# Substitutions in a minibinder against an Actinomadura single-stranded DNA-binding protein

The starting design is a helical, 94-residue minibinder that sits mainly on the β-strands of its target, a single-stranded DNA-binding protein from an unclassified Actinomadura.

Target sequence: MNEAHVTVIGWAVAEPTYVVTANGVPFLSLRIGCTPRRYDRETGEWIDQETQFMNAICRRTLADNVQASQVGRGTPVVVTGRLRVRQYERDGRWRTAVDIEAATLGHDLNRGTAEFTPARRATLTDREPRAA

Starting design: QVVIDDDDDGASAFRDAIRQPIARLEEGEDDEDSAEAILRLLLFILEDSSDASSARAVRSALNSPRFQRFFKRFANNPYIAEELREIKRVLERH

Predicted structure:
């Protein structure tokens, strides 16, 4: 309810880290680079801002599907999910770590094409077949 | 007694999965950012699961010679050291 949700459009900085826990739960971490752009009203041009880096954490089915979807270094992606902030204090100084707990992740089709394969052959609900 | 845990295939696969990203980082690219990503992934795994098998797998990975050798290279990075200490602290509570 009171959590921040974000969408990041960027690219994979490195190959994902993929693991399956002892209980069989898949996890995947992907480092994402994002270069925000701001419209400059004086020049009429879009200006690149400083590139930001963050990590997206994928779980369960999403982790498996990202691992299988040829997402690697340089791959353009769109990630949306819950913002997770952790703060560390040491010697009076604070460091903030920022992650995205991904609700979903996809290829950025503004930047290229991708092939889609449905994750599994679910039994279709045939109560209302589509018209041919 | 500690070696009685022969690892089911799941626990062994988990340790292998963590070791491979570390091996890639030892080859030289983006070492600090990728090291932080690995440590944060371990924290998310510990938060997601309350069972002892995930904690054992994380503990086993942290104690592996490859992991220790790799993170020793970042001993002068206070943020990586703090995240590693946080993981160890969470493990003590499992």
């Amino acid at each position: 309810m009171n959590e921040a949700h974000v969408t990041v459009i960027g690219w994979a900085v490195a190959e994902p880290t993929y693991v399956v826990t002892a209980n069989g739960v898949p996890f995947l971490s992907l480092r994402i680079g994002c270069t925000p752009r701001r419209y400059d009203r004086e020049t009429g041009e879009w200006i690149d801002q400083e590139t930001q880096f963050m990590n997206a954490i994928c779980r369960r089915t999403l982790a498996d599907n990202v691992q299988a979807s040829q997402v690697g270094r340089g791959t353009p992606v769109v990630v949306t999910g819950r913002l997770r902030v952790r703060q560390y204090e040491r010697d009076g100084r604070w460091r903030t770590a920022v992650d995205i707990e991904a609700a979903t992740l996809g290829h950025d089709l503004n930047r290229g094409t991708a092939e889609f394969t449905p994750a599994r052959r679910a039994t279709l609900t045939d109560r209302e077949p589509r018209a041919a | 007694q500690v070696v009685i845990d022969d690892d089911d295939d799941g626990a062994s696969a988990f340790r292998d999965a963590i070791r491979q990203p570390i091996a890639r980082l030892e080859e030289g690219e983006d070492d600090e950012d990728s090291a932080e990503a690995i440590l944060r992934l371990l924290l998310f795994i510990l938060e997601d699961s309350s069972d002892a098998s995930s904690a054992r797998a994380v503990r086993s990975a942290l104690n592996s010679p490859r992991f220790q050798r790799f993170f020793k290279r970042f001993a002068n990075n206070p943020y990586i050291a703090e995240e590693l200490r946080e993981i160890k602290r969470v493990l003590e509570r499992h």

Binder helix 1 rests on target Thr17, Val19 and Thr21. Helix 2 lays Leu41, Phe44 and Ile45 across the strands and forms salt bridges with several target arginines and Asp99, while helix 5 lies near target Tyr88, Arg90 and Arg95. All structures and binding effects here are computed, and none has been checked by experiment. Each round modifies the working design, meaning the best one so far.

## Round 1: Ala37Ser and Leu41Lys

With Ala37Ser and Leu41Lys in helix 2, predicted binding is much weaker. Leu41 normally covers target Thr17, Val19, Phe27 and Ser29, while Ala37 grazes Ser29 and Asn55. The variant has no reliable pose. Burying lysine's charge on a largely nonpolar patch is a likely cost, though the serine may contribute too.

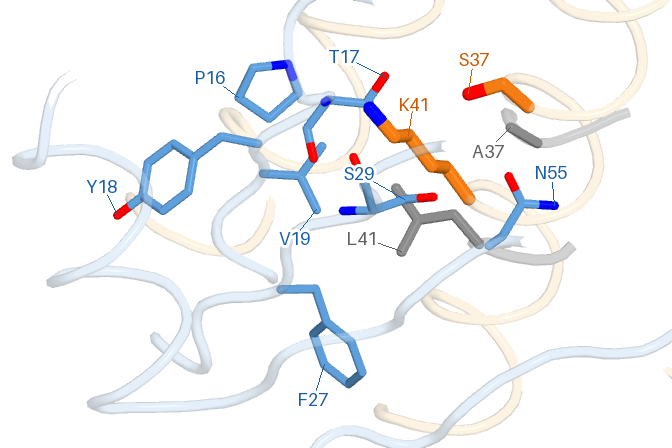
Leu41Lys and Ala37Ser overlaid on the earlier pose near target Val19, Phe27 and Ser29, with old side chains gray, new ones orange and target residues blue. Only one of the repeated predictions is pictured each time, with dashes for its possible hydrogen bonds; the text goes by what most predictions agree on, which may be fewer bonds.

## Round 2: Glu47Ile

Glu47Ile is predicted to impair binding. This helix 2 glutamate forms salt bridges with target Arg84 and Arg86. Isoleucine cannot pair with either charge, which plausibly explains why the model no longer places the binder with confidence.

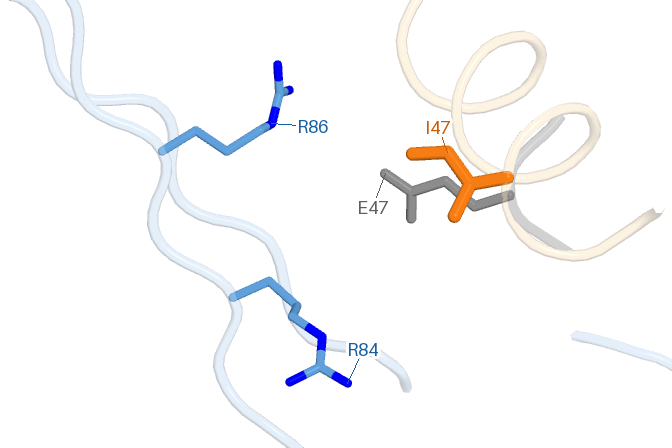
Glu47Ile beside target Arg84 and Arg86.

## Round 3: Pro21Asn

Predicted affinity rises sharply with Pro21Asn, which is carried forward. In helix 1, the proline packs against target Thr17, whereas asparagine only brushes Thr17, Tyr18 and Val19. Elsewhere, binder Asp51 settles against target Asn23, and binder Leu41 loses target Val19. These contacts hardly explain so large a gain. Removing proline may help the helix by restoring a backbone NH.

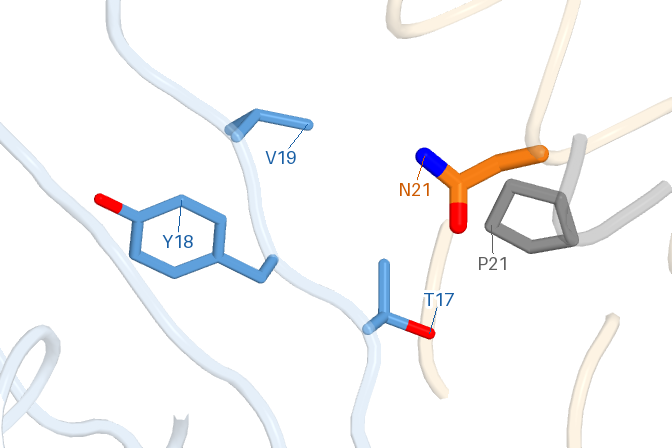
Pro21Asn beside target Thr17, Tyr18 and Val19.

## Round 4: Ala81Gln

Ala81Gln makes predicted binding far weaker. The helix 5 alanine just reaches target Arg90, and glutamine finds no lasting partner. Binder Asp51 and Ser54 also lose their hold on target Asn23 and Ala22, so the larger side chain may disturb how the whole binder sits.

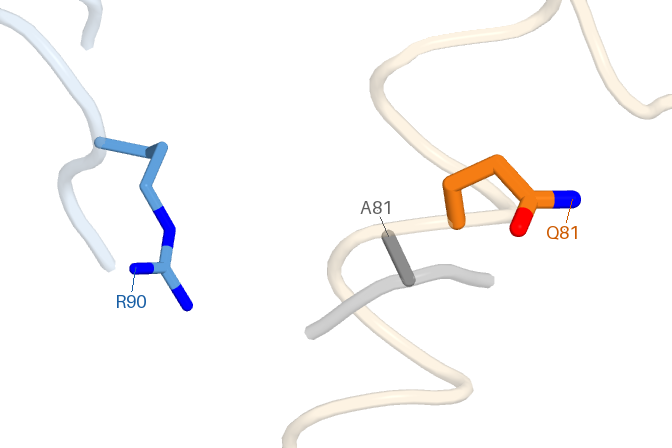
Ala81Gln near target Arg90.

## Round 5: Phe44Tyr and Tyr79Glu

Together, Phe44Tyr and Tyr79Glu leave predicted affinity about the same, and neither is kept. In helix 2, Tyr44 retains phenylalanine's contacts with target Ile57 and Glu101, adds Arg84 and Asp99, and hydrogen-bonds to Asp99. In helix 5, Glu79 keeps target Arg95 but gives up the packing on Tyr88. A gain and a loss may be cancelling.

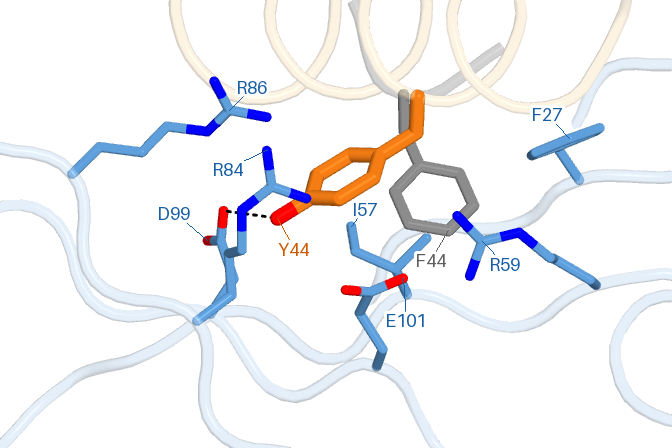
Phe44Tyr among target Ile57, Arg84, Asp99 and Glu101.

## Round 6: Asp51Thr

Predicted affinity falls with Asp51Thr. The loop aspartate lies against target Asn23, which threonine scarcely reaches. Binder Phe14 picks up target Ala22, but binder Ser54 loses its hydrogen bond to that residue's backbone. A short, β-branched side chain may fit this meeting of loops poorly.

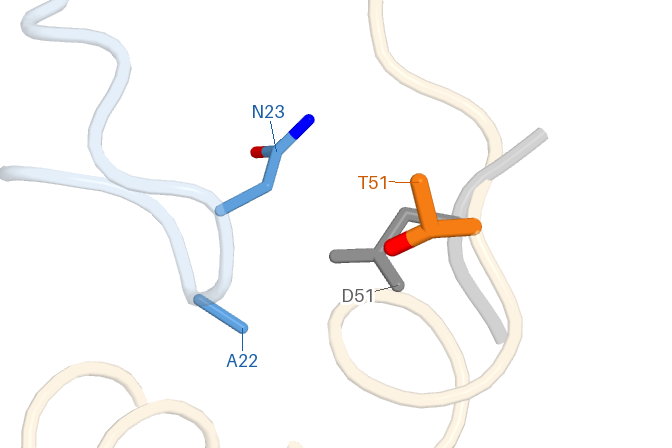
Asp51Thr beside target Ala22 and Asn23.

## Round 7: Arg85Lys

Arg85Lys has no appreciable effect on predicted binding and is not retained. The helix 5 arginine sits near the like charge of target Arg90, while lysine makes no persistent contact. Any repulsion relieved appears to be minor.

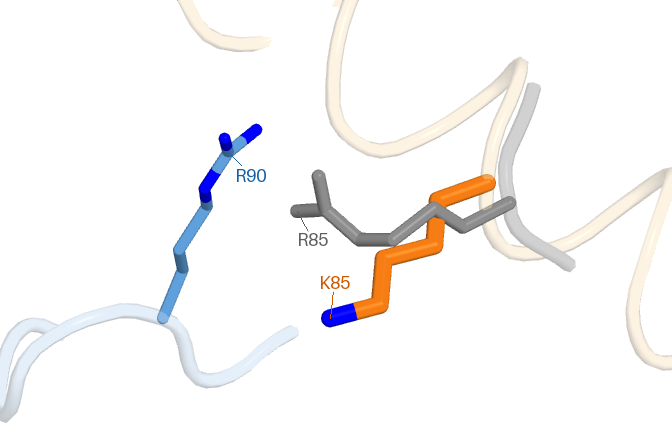
Arg85Lys near target Arg90.

## Round 8: Leu41Ile

Leu41Ile is predicted to impair binding severely. Isoleucine keeps leucine's contacts with target Thr17, Phe27 and Ser29 and adds Val19 and Leu28. New contacts appear elsewhere too, including a salt bridge from binder Asp31 to target Arg73, but binder Asp51 and Ser54 let go of target Asn23 and Ala22. Branching closer to the backbone may shift helix 2 enough to pull that edge away.

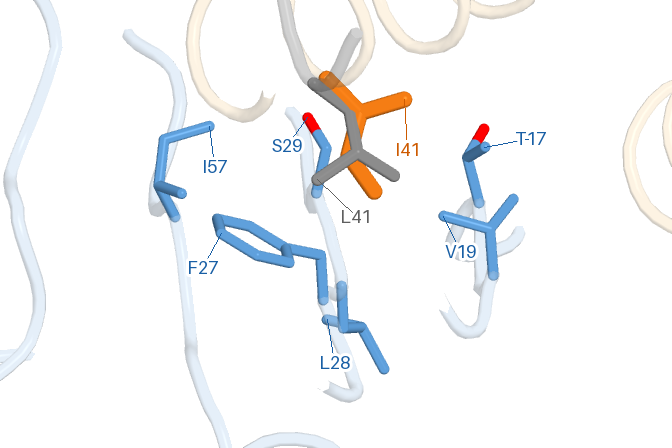
Leu41Ile against target Thr17, Val19, Phe27, Leu28 and Ser29.

## Round 9: Gly10Val

With Gly10Val, predicted affinity falls steeply. The helix 1 glycine lightly touches target Ala22, and the valine variant has no dependable pose. There is probably too little room here for a branched side chain.

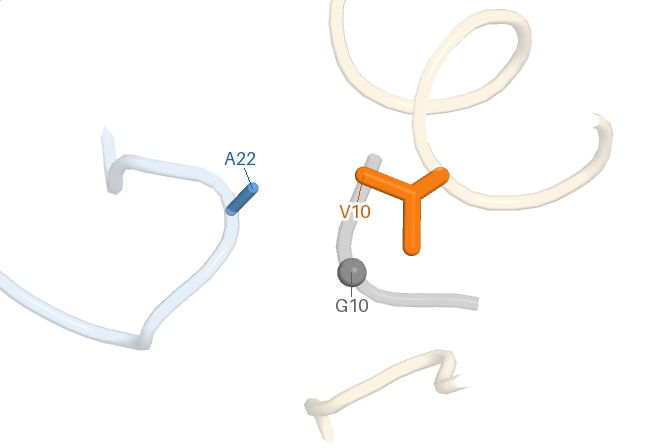
Gly10Val overlaid on the earlier pose beside target Ala22.

## Round 10: Phe14Val, Asn21Phe, Ser54Leu and Glu83Trp

Combining Phe14Val, Asn21Phe, Ser54Leu and Glu83Trp makes predicted binding much weaker. Beforehand, Phe14 covers target Val19, Val20 and Thr21, and Ser54 in helix 3 hydrogen-bonds to the Ala22 backbone. Asn21 grazes target Thr17 through Val19, and Glu83 in helix 5 grazes Tyr88. No trustworthy pose remains. Losing the aromatic ring or the serine hydroxyl could matter, but the effects cannot be separated.

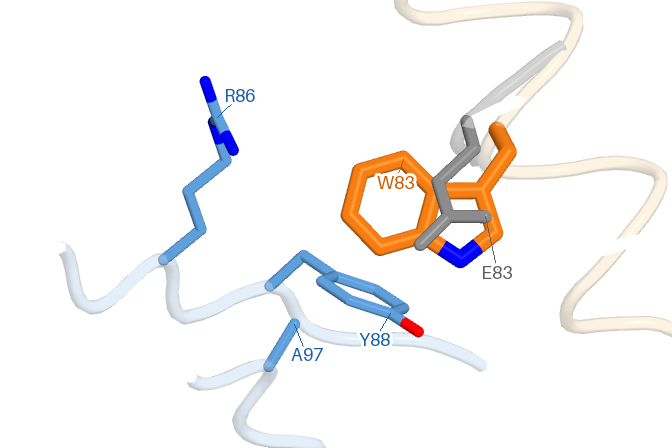
Glu83Trp near target Arg86, Tyr88 and Ala97.

## Round 11: Asp33Ser and Ser34Thr

Predicted binding is weaker with Asp33Ser and Ser34Thr in helix 2. Asp33 packs against target Arg31 and forms a salt bridge with it, whereas serine makes only glancing contact. Thr34 brushes target Ala14 and Thr17, where Ser34 has no steady partner. The lost charge pair is the likelier cause.

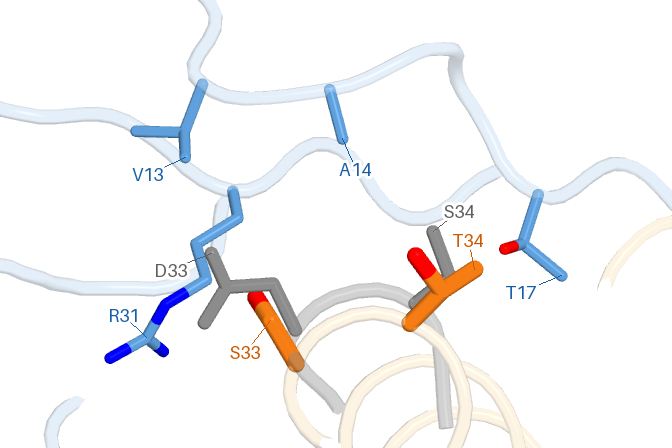
Asp33Ser and Ser34Thr near target Ala14, Thr17 and Arg31.

## Round 12: Ala17Leu

Predicted affinity is essentially unchanged by Ala17Leu, so alanine stays. The leucine in helix 1 extends alanine's contact with target Val19 to Val20, while binder Glu47 loses its salt bridge to target Arg84. The extra bulk seems tolerated without net benefit.

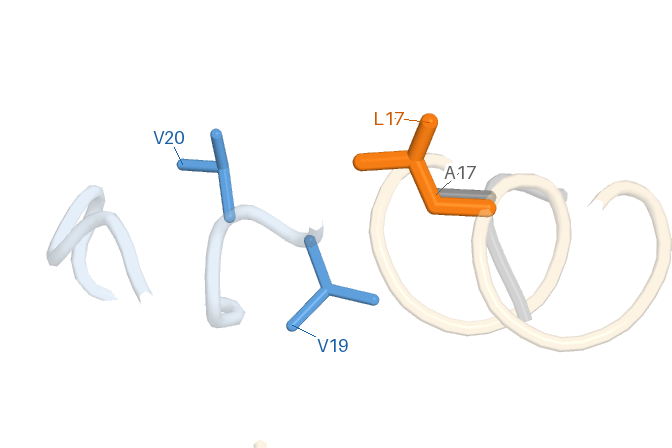
Ala17Leu against target Val19 and Val20.

## Round 13: Asn21Gln and Phe44Tyr

Asn21Gln with Phe44Tyr is predicted to improve binding, and both enter the working design. Where asparagine only skims the strand, the longer glutamine packs on target Thr17 and hydrogen-bonds to the Tyr18 backbone. Tyr44 again adds target Arg84 and Asp99 to Ile57 and Glu101, with a hydrogen bond to Asp99. Binder Ala17 loses contact with target Val19. Either new hydrogen bond could contribute, as neither substitution is tested alone.

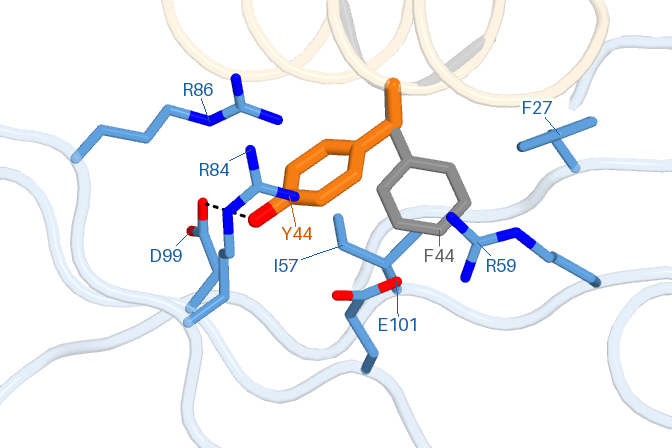
Phe44Tyr among target Ile57, Arg84, Asp99 and Glu101.

## Round 14: Arg24Lys

Arg24Lys leaves predicted binding about where it was and is set aside. Neither side chain at this helix 1 position holds a steady target contact in this comparison, consistent with a neutral exchange of positive residues.

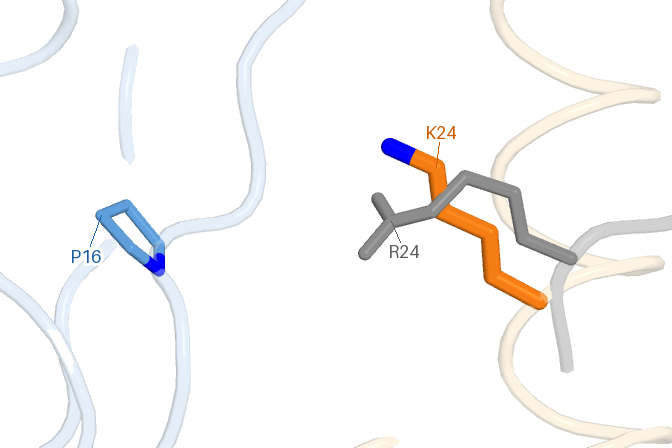
Arg24Lys near target Pro16.

## Round 15: Glu36Tyr

Glu36Tyr lowers predicted affinity. The helix 2 glutamate has no stable partner in the working design, while tyrosine packs on target Arg31 and Asn55. Binder Ile38 also gains target Thr17, and binder Glu86 pairs with target Arg86. These additions do not explain the decline, though removing a negative charge near an arginine-rich surface might.

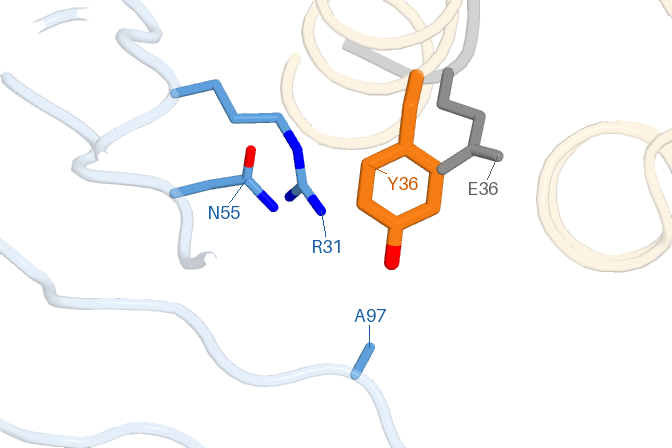
Glu36Tyr near target Arg31, Asn55 and Ala97.

## Round 16: Gly28Asp and Ala37Ser

Gly28Asp and Ala37Ser together make predicted binding far weaker. Gly28 lies in a loop with no regular target contact, and Ala37 lightly touches target Ser29. The variant's placement is uncertain. The loop may need glycine's flexibility, or position 37 may dislike a hydroxyl. Ala37Ser also appears in round 1, but never alone.

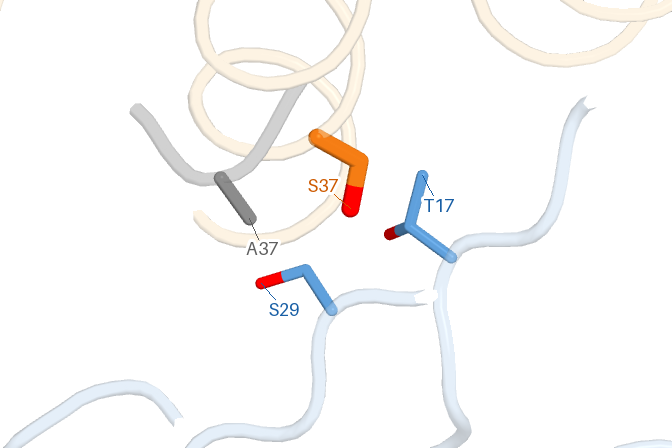
Ala37Ser overlaid on the earlier pose near target Thr17 and Ser29.

## Round 17: Phe14Tyr, Leu41Tyr, Pro78Gln and Glu83Ala

Predicted affinity drops heavily with Phe14Tyr, Leu41Tyr, Pro78Gln and Glu83Ala. In the working design, Phe14 spans target Val19 through Ala22, and Leu41 covers Thr17 and Phe27 through Ser29. In helix 5, Pro78 rests on target Arg95 and Glu83 grazes Tyr88. The model cannot settle on a pose for the variant. Crowding by Tyr41 would fit that position's apparent sensitivity to shape, but is only one candidate.

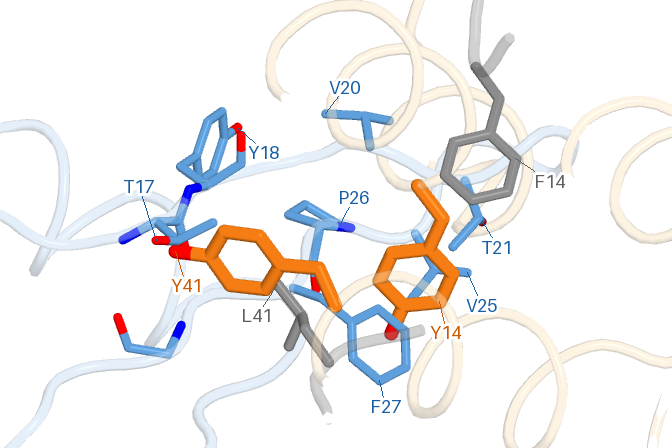
Leu41Tyr and Phe14Tyr overlaid on the earlier pose near target Thr17, Thr21, Phe27 and Ser29.

## Round 18: Asp51Gln, Ser54Asp, Glu83Trp and Arg85Lys

Predicted binding is stronger with Asp51Gln, Ser54Asp, Glu83Trp and Arg85Lys, and all four are kept. Gln51 still packs on target Asn23, though without aspartate's hydrogen bonds, and Asp54 preserves the bond to the Ala22 backbone. Trp83 lies across target Arg86, Tyr88 and Ala97, where glutamate only brushes Tyr88. Lys85 avoids arginine's close approach to target Arg90, and binder Phe14 loses target Val20.

The indole's broad packing is an attractive explanation, but it is not isolated, and the same tryptophan appears in the much weaker prediction of round 10.

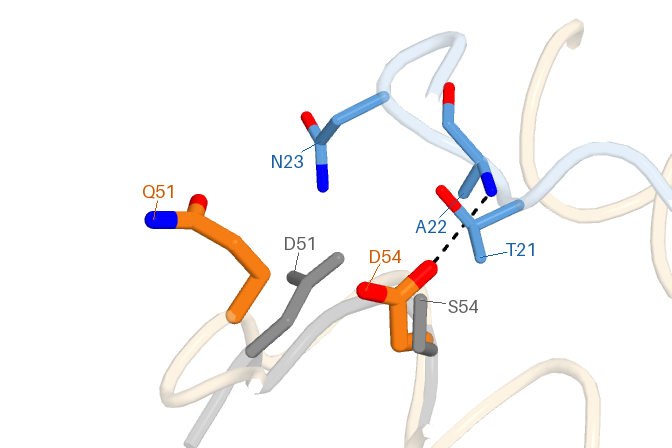
Ser54Asp and Asp51Gln beside target Thr21, Ala22 and Asn23.

## Round 19: Phe14Asn, Ala17Met, Leu41Ile and Asp54Ser

The set of Phe14Asn, Ala17Met, Leu41Ile and Asp54Ser is predicted to impair binding greatly. It alters Phe14 on target Val19, Thr21 and Ala22, Ala17 on Val19, Leu41 on the patch around Phe27, and Asp54 at the Ala22 backbone. No credible pose results. Leu41Ile is costly alone in round 8, and swapping an aromatic ring for a small amide probably adds to the damage.

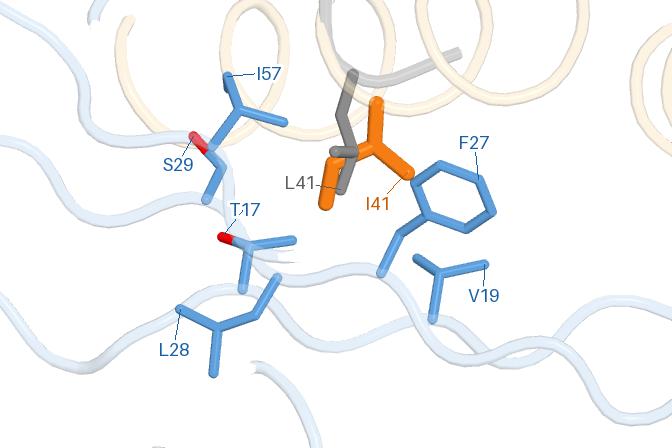
Leu41Ile near target Thr17, Val19, Phe27, Ser29 and Ile57.

## The final design

The best design comes from round 18 and differs from the start by Pro21Gln, Phe44Tyr, Asp51Gln, Ser54Asp, Glu83Trp and Arg85Lys. Its predicted binding is much stronger than the starting design's, and its interface is modelled with confidence.

Final sequence: QVVIDDDDDGASAFRDAIRQQIARLEEGEDDEDSAEAILRLLLYILEDSSQASDARAVRSALNSPRFQRFFKRFANNPYIAEWLKEIKRVLERH

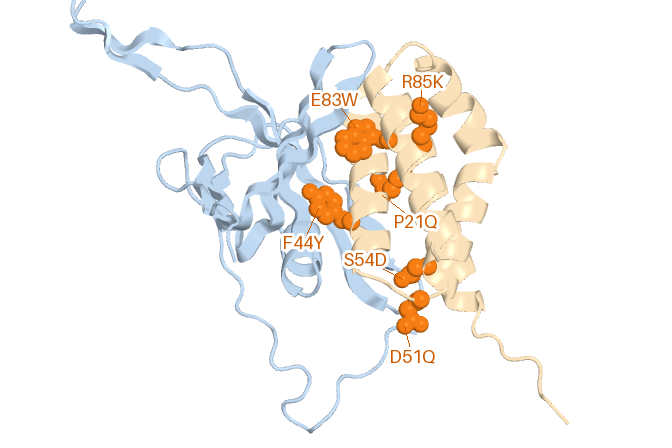
The final complex, with the target pale blue, the binder pale orange and side chains that differ from the start as orange spheres.

## What this target wants from a binder

The predictions favor a closely fitted nonpolar center, with binder Leu41 and Ile45 on the patch around target Phe27 and Phe14 over Val19 and Thr21. Leucine's shape appears important, since even isoleucine fares badly. The best design also sets aromatics with polar groups on mixed surfaces: Tyr44 by target Ile57 and Asp99, and Tyr79 and Trp83 around target Tyr88. Their individual contributions remain uncertain.

Around that center, the predictions favor complementary charges. Binder Glu47 pairs with target Arg84 and Arg86, binder Asp33 with target Arg31, binder Asp48 with target Arg59, and binder Arg40 with target Asp99. At binder position 21 they prefer an amide to proline, with glutamine reaching the target Tyr18 backbone. Polar residues at binder positions 51 and 54 hold the target's Ala22–Asn23 loop, a grip that loosens in several variants with weaker predicted binding.

The models argue against valine at Gly10, glutamine at Ala81, threonine at position 51, and removing the acids at 33, 36 or 47. Extra contact alone is a poor guide, as Ile41 and Tyr36 both touch more of the target while predicted affinity falls.